The target was a GNAT family acetyltransferase from Bacillota, possibly a single domain of the full protein. Its binding site combined helices bearing charged and polar side chains, a pair of strand positions, and loops offering both hydrophobic and acidic groups.

Target sequence: MEDIMIRRFKVEDAKEGSALIKRTLYEVNSKDYEDRFLEDSSIQLSENDLIERAEKNNYYICEENEKIVGIGGIGSYCGKEDEAYIMSVFVLPEYIGKGIGRNIVETLEKDEYALRGNRIEVASSITAVGFYKEMGYRFKNNDSRLNEVEQNYRMEKFLK

Starting 63-residue minibinder: MKEEALKLIKELEEKLGDYTFQYYAALKQAKEYKEILETKENEEADKEVLKKLKKIKEIYKND

Predicted structure:
């Protein structure tokens, strides 16, 4: 029986979650990013970094038959009580296109951080822009220029 | 030139530093540039660092 479940991240998930992120960075995001970016991103989202992020924010994992197949996090945007920030959304390469990313983002949009306010911001990779557009996100301030420092696009969604 | 660049680093850290996950790349670059400024005697490197710091400041001007 195949069970797909989204639940809160636990410290025990960090090793598998970090490995998932590294795989997706090198197998999927590599089409849009150079090796230096991929290396820096994998270090930024290593096992210990995920633990720290999950202590300060609400992280979720998606399991299929007890295998972690997706991850995503949400927190406060710049400490503001009425704005949220989605971070670290990744799906295993072989599970892309099966609705897992949508299920994760929909779960994040129902988290307390999202429900407190009316705006959610995400730093979208070049790779993920189309996905976030399908989820109802638009470029922040209608600014479609790549952030050259972070190599991403700031996108936002208003819940009301 | 070093003094101006270090001032910009301080300004960036004060503006963005409480939000390390949201501005990770900018803060990481600022930290790396600070190390270059403090450990190397190279006017061309200092000039390049200052140029990059000014660009970062402009990118986050309205944050």
């Amino acid at each position: 029986m195949e069970d797909i479940m989204i639940r809160r991240f636990k410290v025990e998930d960090a090793k598998e979650g970090s490995a998932l992120i590294k795989r997706t960075l090198y197998e999927v995001n590599s089409k849009d990013y150079e090796d230096r970016f991929l290396e820096d991103s994998s270090i930024q989202l290593s096992e210990n970094d995920l633990i720290e992020r999950a202590e300060k924010n609400n992280y979720y994992i998606c399991e299929e038959n007890e295998k972690i197949v997706g991850i995503g996090g949400i927190g406060s945007y710049c400490g503001k009580e009425d704005e949220a920030y989605i971070m670290s959304v990744f799906v295993l390469p072989e599970y892309i296109g099966k609705g897992i990313g949508r299920n994760i983002v929909e779960t994040l949009e129902k988290d307390e951080y999202a429900l407190r306010g009316n705006r959610i911001e995400v730093a979208s990779s070049i790779t993920a822009v189309g996905f976030y557009k399908e989820m109802g996100y638009r470029f922040k301030n209608n600014d479609s220029r790549l952030n050259e420092v972070e190599q991403n696009y700031r996108m936002e969604k208003f819940l009301k | 030139m070093k003094e101006e660049a270090l001032k910009l680093i301080k300004e960036l850290e004060e503006k963005l530093g409480d939000y390390t996950f949201q501005y990770y790349a900018a803060l990481k670059q600022a930290k790396e540039y600070k190390e270059i400024l403090e450990t190397k005697e190279n006017e061309e490197a200092d000039k390049e660092v200052l140029k990059k710091l000014k660009k970062i400041k402009e990118i986050y001007k309205n944050d």

The structures were models, and every gain, loss or lack of change described here was computed rather than measured. Each mutant was compared with the parent, meaning the best design up to that point.

The first mutant carried F21Y, in a binder loop where Phe21 lay against the target's Glu52, Arg53 and Lys56. Predicted binding was improved, and this became the parent. Tyr21 kept the ring but rested only on Arg53. Its hydroxyl may suit this charged surface, although no new hydrogen bond explained the gain.

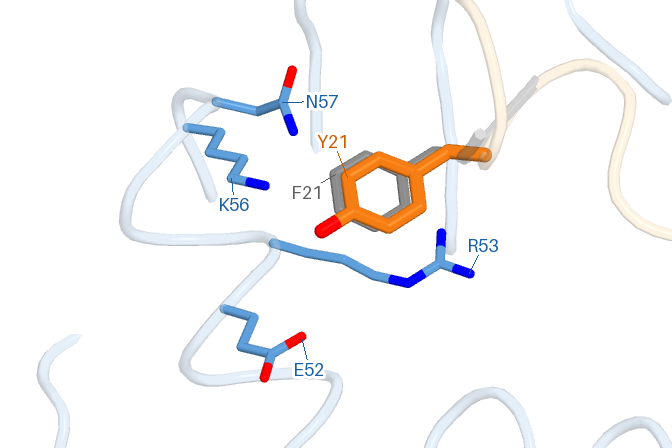
F21Y near target Glu52, Arg53, Lys56 and Asn57, with the old side chain gray, the new one orange and target residues blue. These views use one predicted model apiece and draw its polar contacts as dashes; the text goes by what most predictions agree on, which may be fewer bonds.

K55I altered the binder's third helix, where Lys55 formed a salt bridge with target Glu148. Predicted binding was essentially unchanged, and the parent was kept. Ile55 made no lasting contact with the target, suggesting that the bridge contributed little in this parent.

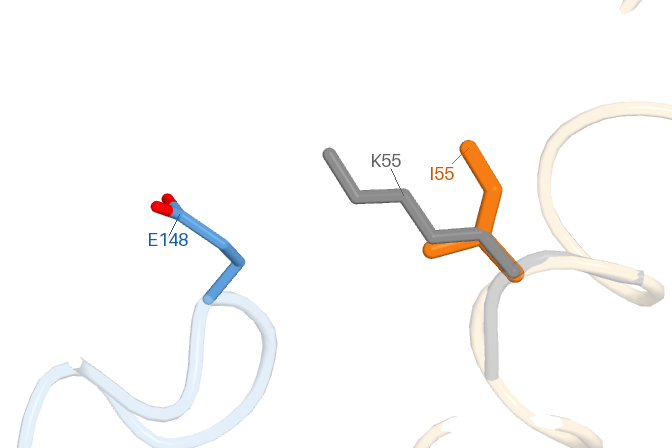
K55I beside target Glu148.

Y19E, Y21V, Q22M and Y23D came together in the binder loop. Tyr19 and Gln22 had hydrogen-bonded to the backbone of target Cys78, Tyr21 had touched Arg53, and Tyr23 had hydrogen-bonded to Tyr77 while contacting Cys78 and Arg154. The combination was expected to reduce affinity greatly. The mutant could not be placed reliably on the target. Stripping the loop of its aromatic rings was a plausible cause, but no single edit could be blamed.

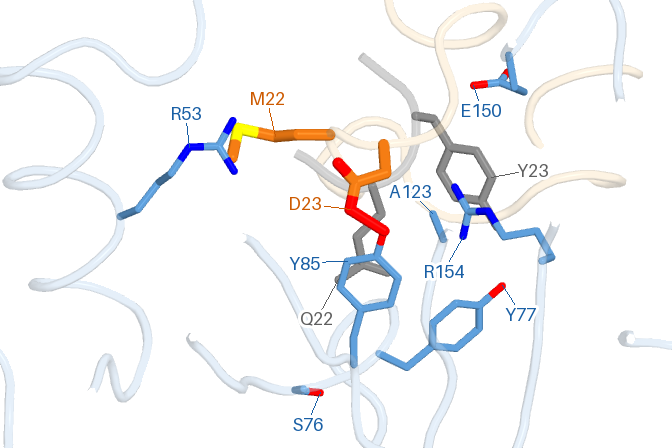
Q22M and Y23D with target residues including Arg53, Tyr77, Tyr85 and Arg154.

In the binder's second helix, Q29W replaced a glutamine that only grazed target Val149. Predicted binding was reduced. Trp29 did settle against Val149, and the backbones of binder Ala25 and Ala26 gained hydrogen bonds to Glu150. However, Gln22's hydrogen bond and Tyr23's contact with target Cys78 disappeared, as did Tyr60's packing against Glu150. The bulky indole may have shifted the binder at a net cost.

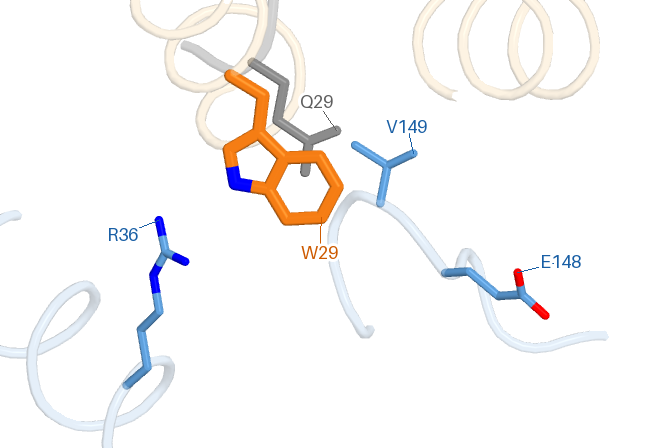
Q29W with target Arg36, Glu148 and Val149.

Y60H changed a third-helix tyrosine that lay against target Val149 and Glu150 and hydrogen-bonded to the latter. This edit was expected to reduce affinity. His60 still touched Val149 but hydrogen-bonded to Asn147 instead, and the salt bridge from binder Lys28 to target Asp40 was lost. Tyrosine's longer reach probably served Glu150 better.

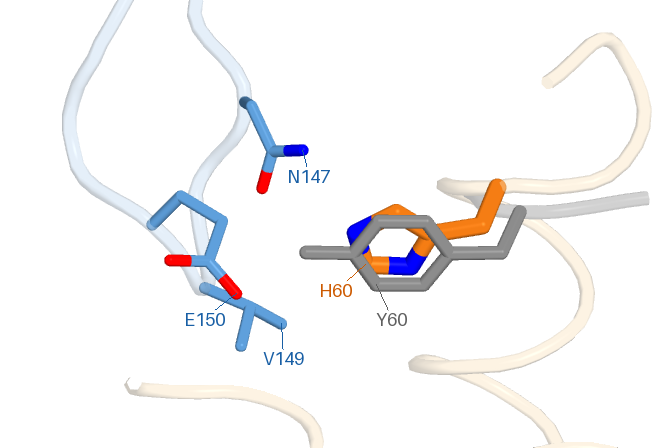
Y60H with target Asn147, Val149 and Glu150.

Back in the loop, Q22V replaced a glutamine that hydrogen-bonded to the backbone of target Ser76 and Cys78 and contacted Tyr77 and Tyr85. Predicted binding improved, making this the new parent. Val22 nestled among Tyr77, Cys78 and Tyr85 and preserved the hydrogen bond from its own backbone to Arg154. Binder Gln29 and Ile59 also engaged target Val149, while Tyr19 lost its hydrogen bond to Cys78. A compact hydrophobic side chain apparently suited this aromatic patch better than a flexible amide.

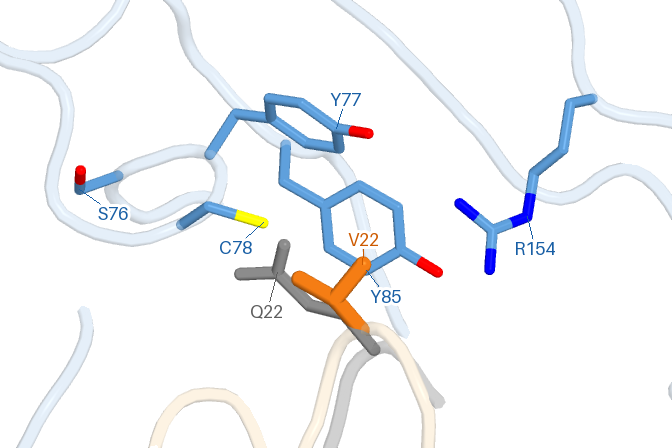
Q22V among target Ser76, Tyr77, Cys78, Tyr85 and Arg154.

The next mutant combined Y19F, Y21F, Y23M and A25G. In the parent, Tyr19 and Tyr23 touched target Cys78, Tyr21 touched Arg53 and Lys56, and Ala25 sat against Val149 and Glu150. A large drop in affinity was predicted, and the modelled placement was uncertain. The edits retained considerable hydrophobic bulk, so lost hydroxyls, the missing ring at position 23 or a helix loosened by glycine might have been responsible.

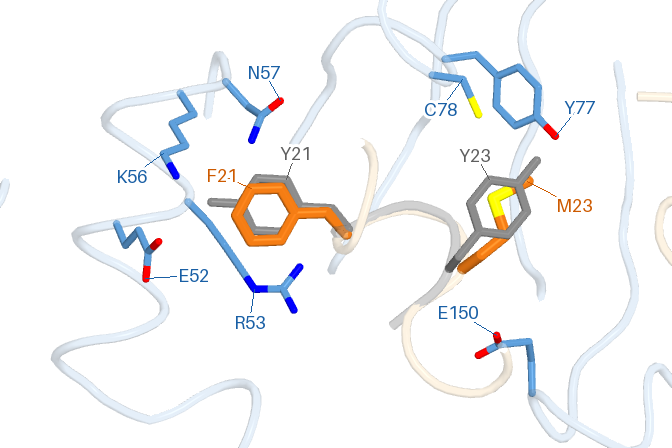
Y21F and Y23M with target residues including Arg53, Lys56, Tyr77 and Cys78.

Y19L, Y21E, A25L and Y60K replaced the binder residues facing, respectively, target Cys78, the Arg53/Lys56 pair and, for both Ala25 and Tyr60, Val149 and Glu150. Predicted binding was sharply reduced, with no dependable binding arrangement. Although Glu21 and Lys60 offered charges opposite to those of their former partners, this may not have compensated for lost rings or for crowding by Leu25.

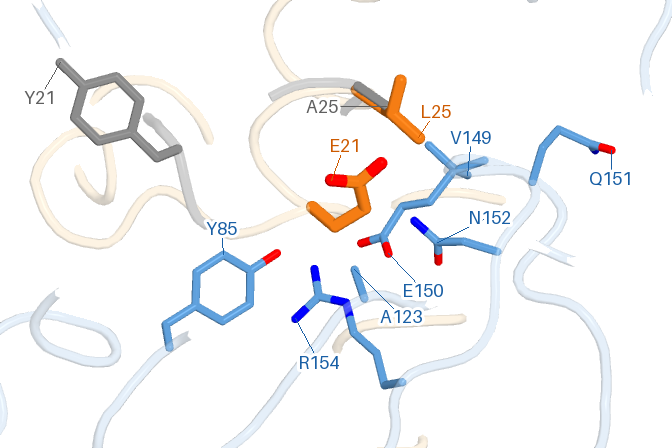
Y21E and A25L, laid onto the earlier design's pose, with target residues including Tyr85, Val149, Glu150 and Arg154.

Another mutant joined Y19F, Y21F, V22Q and N42D. Tyr19 had contacted target Cys78, Tyr21 the basic pair, and Val22 the patch of Tyr77, Cys78 and Tyr85, while loop residue Asn42 had no stable partner. The set was expected to reduce affinity substantially. Both phenylalanines stayed on the target and Asp42 remained unengaged, but Gln22, hydrogen-bonded to the Ser76 backbone, no longer lay against Tyr77 or Cys78. Undoing the earlier favorable edits at 21 and 22 probably contributed.

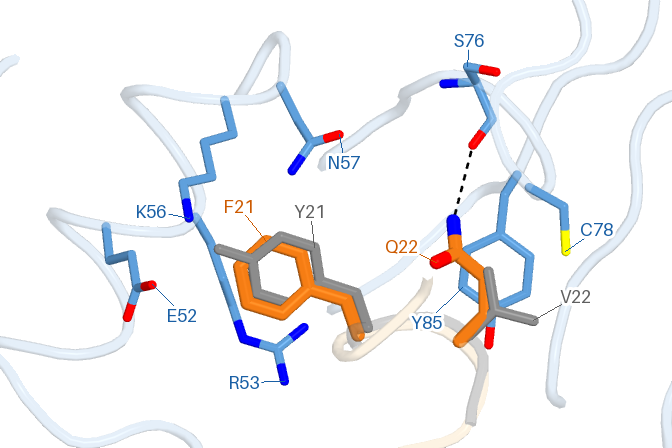
V22Q and Y21F with target residues including Arg53, Lys56, Ser76, Cys78 and Tyr85.

Y19K, Y21N, Y24Q and Y60L each replaced a binder tyrosine. These had rested on target Cys78, on Arg53 and Lys56, on Gln44, and on Val149 and Glu150, respectively. Predicted binding fell steeply. No trustworthy complex emerged, perhaps because so much aromatic surface was removed at once, and the individual effects could not be separated.

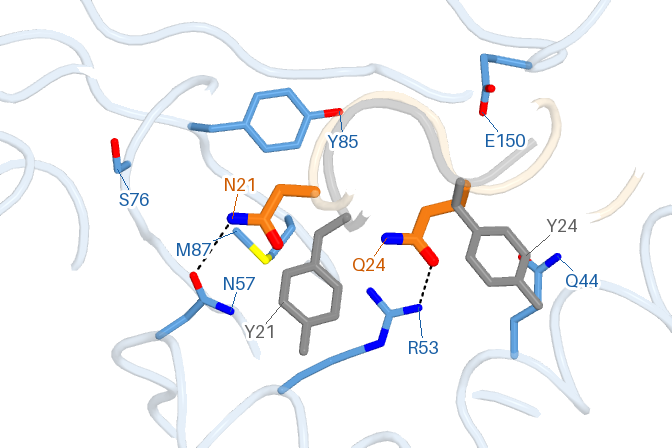
Y21N and Y24Q with target residues including Gln44, Arg53, Tyr85 and Met87.

T20P changed a loop threonine that had no persistent target contact. The edit left predicted binding about the same and was not carried forward. Pro20 made no stable contact either, and the loop seemed to tolerate its more restricted backbone.

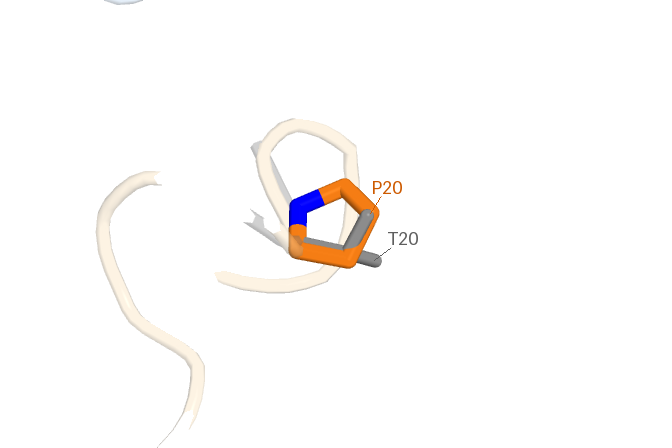
T20P, with no target residue near enough to be drawn.

Y24E, Q29Y, K54N and I59T were introduced together in the second and third helices. Tyr24 had leaned on target Gln44, Gln29 had hydrogen-bonded to the Val149 backbone, Ile59 had touched Val149, and Lys54 had no regular partner. This mutant was expected to enhance affinity and became the parent. Glu24 formed a salt bridge with target Arg53. Tyr29 and Thr59 lay against Val149, which binder Tyr60 no longer touched, and Asn54 stayed unengaged. The new charge pair was a plausible source of the gain, but this mutant alone could not assign credit.

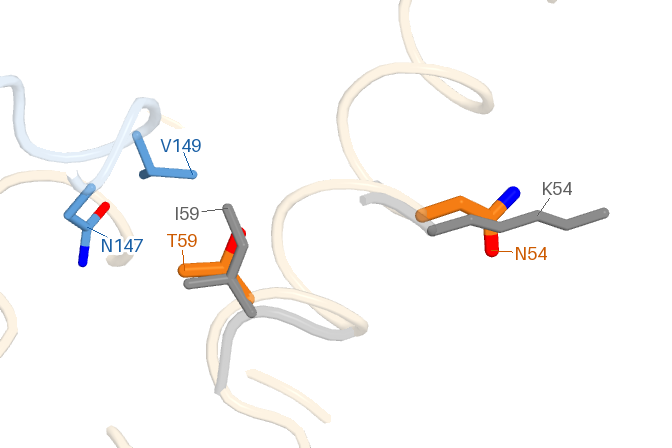
I59T and K54N with target Asn147 and Val149.

K55I was then tested in this parent, where Lys55 both lay against target Glu148 and formed a salt bridge with it. Predicted binding was reduced. Ile55 again found no stable partner, although binder Tyr60 regained contact with Val149. Because the same edit had been neutral earlier, the lysine's value appeared to depend on context, possibly on its closer fit against Glu148 here.

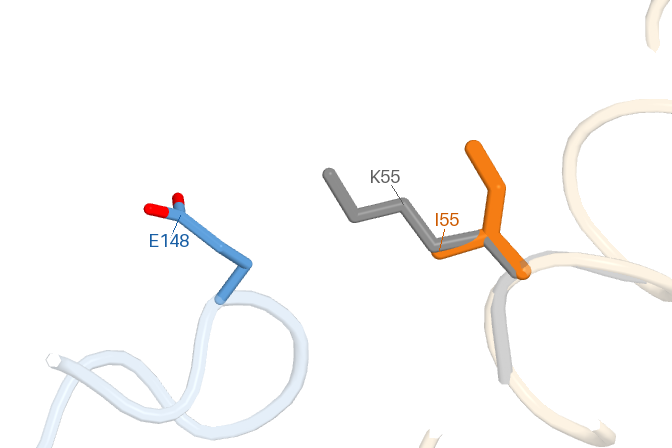
K55I with target Glu148.

K28E reversed the charge of a second-helix lysine that had been paired with target Asp40. A loss of affinity was predicted. Glu28 merely brushed Gln44, while binder Glu32 gained a salt bridge to target Arg36. That new pair apparently did not offset breaking the original bridge and placing an acid near Asp40.

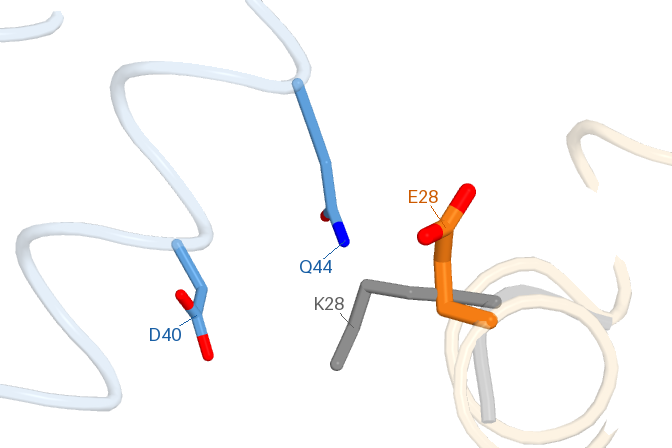
K28E with target Asp40 and Gln44.

E24F put an aromatic ring in place of the glutamate paired with target Arg53. Predicted binding was greatly reduced. Phe24 rested on Gln44, and the binder backbone at positions 24 to 26 hydrogen-bonded to Glu150, while Tyr60 stopped packing against Glu150 and gained a hydrogen bond to Asn147. These contacts seemed a poor exchange for the salt bridge.

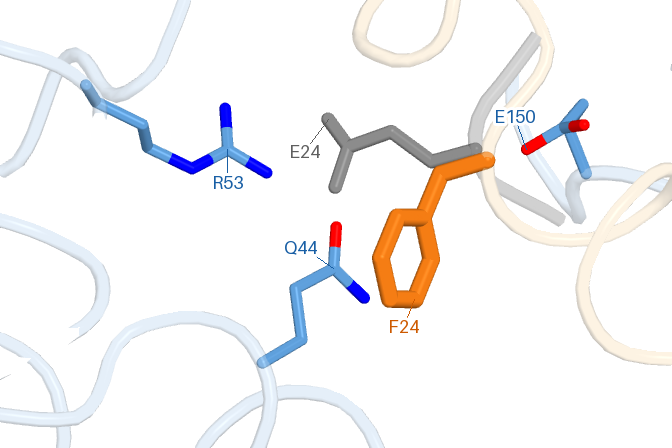
E24F with target Gln44, Arg53 and Glu150.

E24Y replaced the same Arg53-bound glutamate with the starting residue, tyrosine. It was expected to reduce affinity markedly. Tyr24 returned to target Gln44 and produced the same rearrangements as phenylalanine, so the hydroxyl offered no evident rescue. Together, these single edits showed that Glu24 mattered to the prediction in this parent, most likely through its charge.

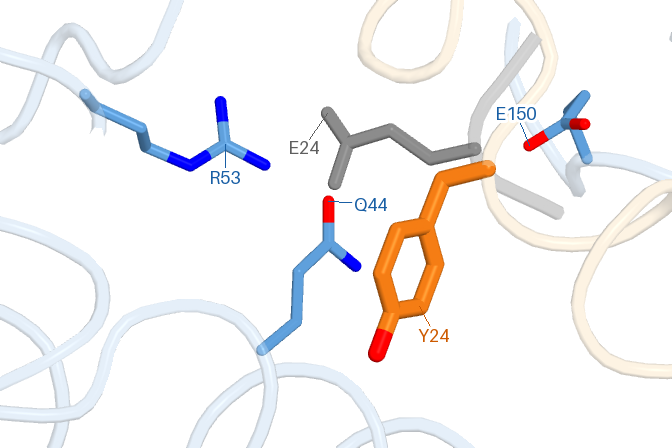
E24Y with target Gln44, Arg53 and Glu150.

The best design overall carried F21Y, Q22V, Y24E, Q29Y, K54N and I59T. Its predicted binding was far better than that of the starting design, and its interface was modelled with confidence.

Final sequence: MKEEALKLIKELEEKLGDYTYVYEAALKYAKEYKEILETKENEEADKEVLKKLNKIKETYKND

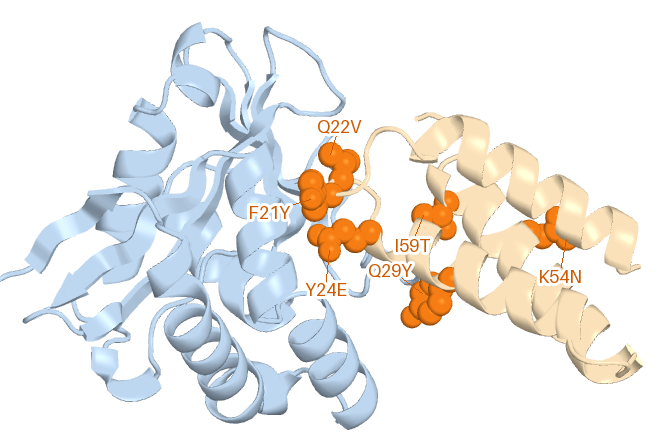
The whole final complex, with the target pale blue, the binder pale orange and side chains that differ from the start as orange spheres.

For this target, the predictions favored a binder loop with compact, hydrophobic Val22 against Tyr77, Cys78 and Tyr85, its backbone hydrogen-bonded to Arg154. Tyrosine was preferred to phenylalanine at binder position 21, finally lying against target Arg53, Lys56 and Met87. Binder Tyr19 and Tyr23 covered Cys78, though neither was tested alone.

The predictions also favored matched charges on the binder helices: an acid at 24 for target Arg53, a lysine at 28 for Asp40 and, in the final context, a lysine at 55 for Glu148. Binder Ala25, Tyr29, Ile56 and Thr59 surrounded target Val149, and Tyr60 supplied a ring and a hydrogen bond for Glu150. The choices to avoid, by these calculations, were glutamine at 22, an aromatic in place of Glu24, an acid at 28, tryptophan at 29, histidine at 60, and replacing several interface tyrosines at once.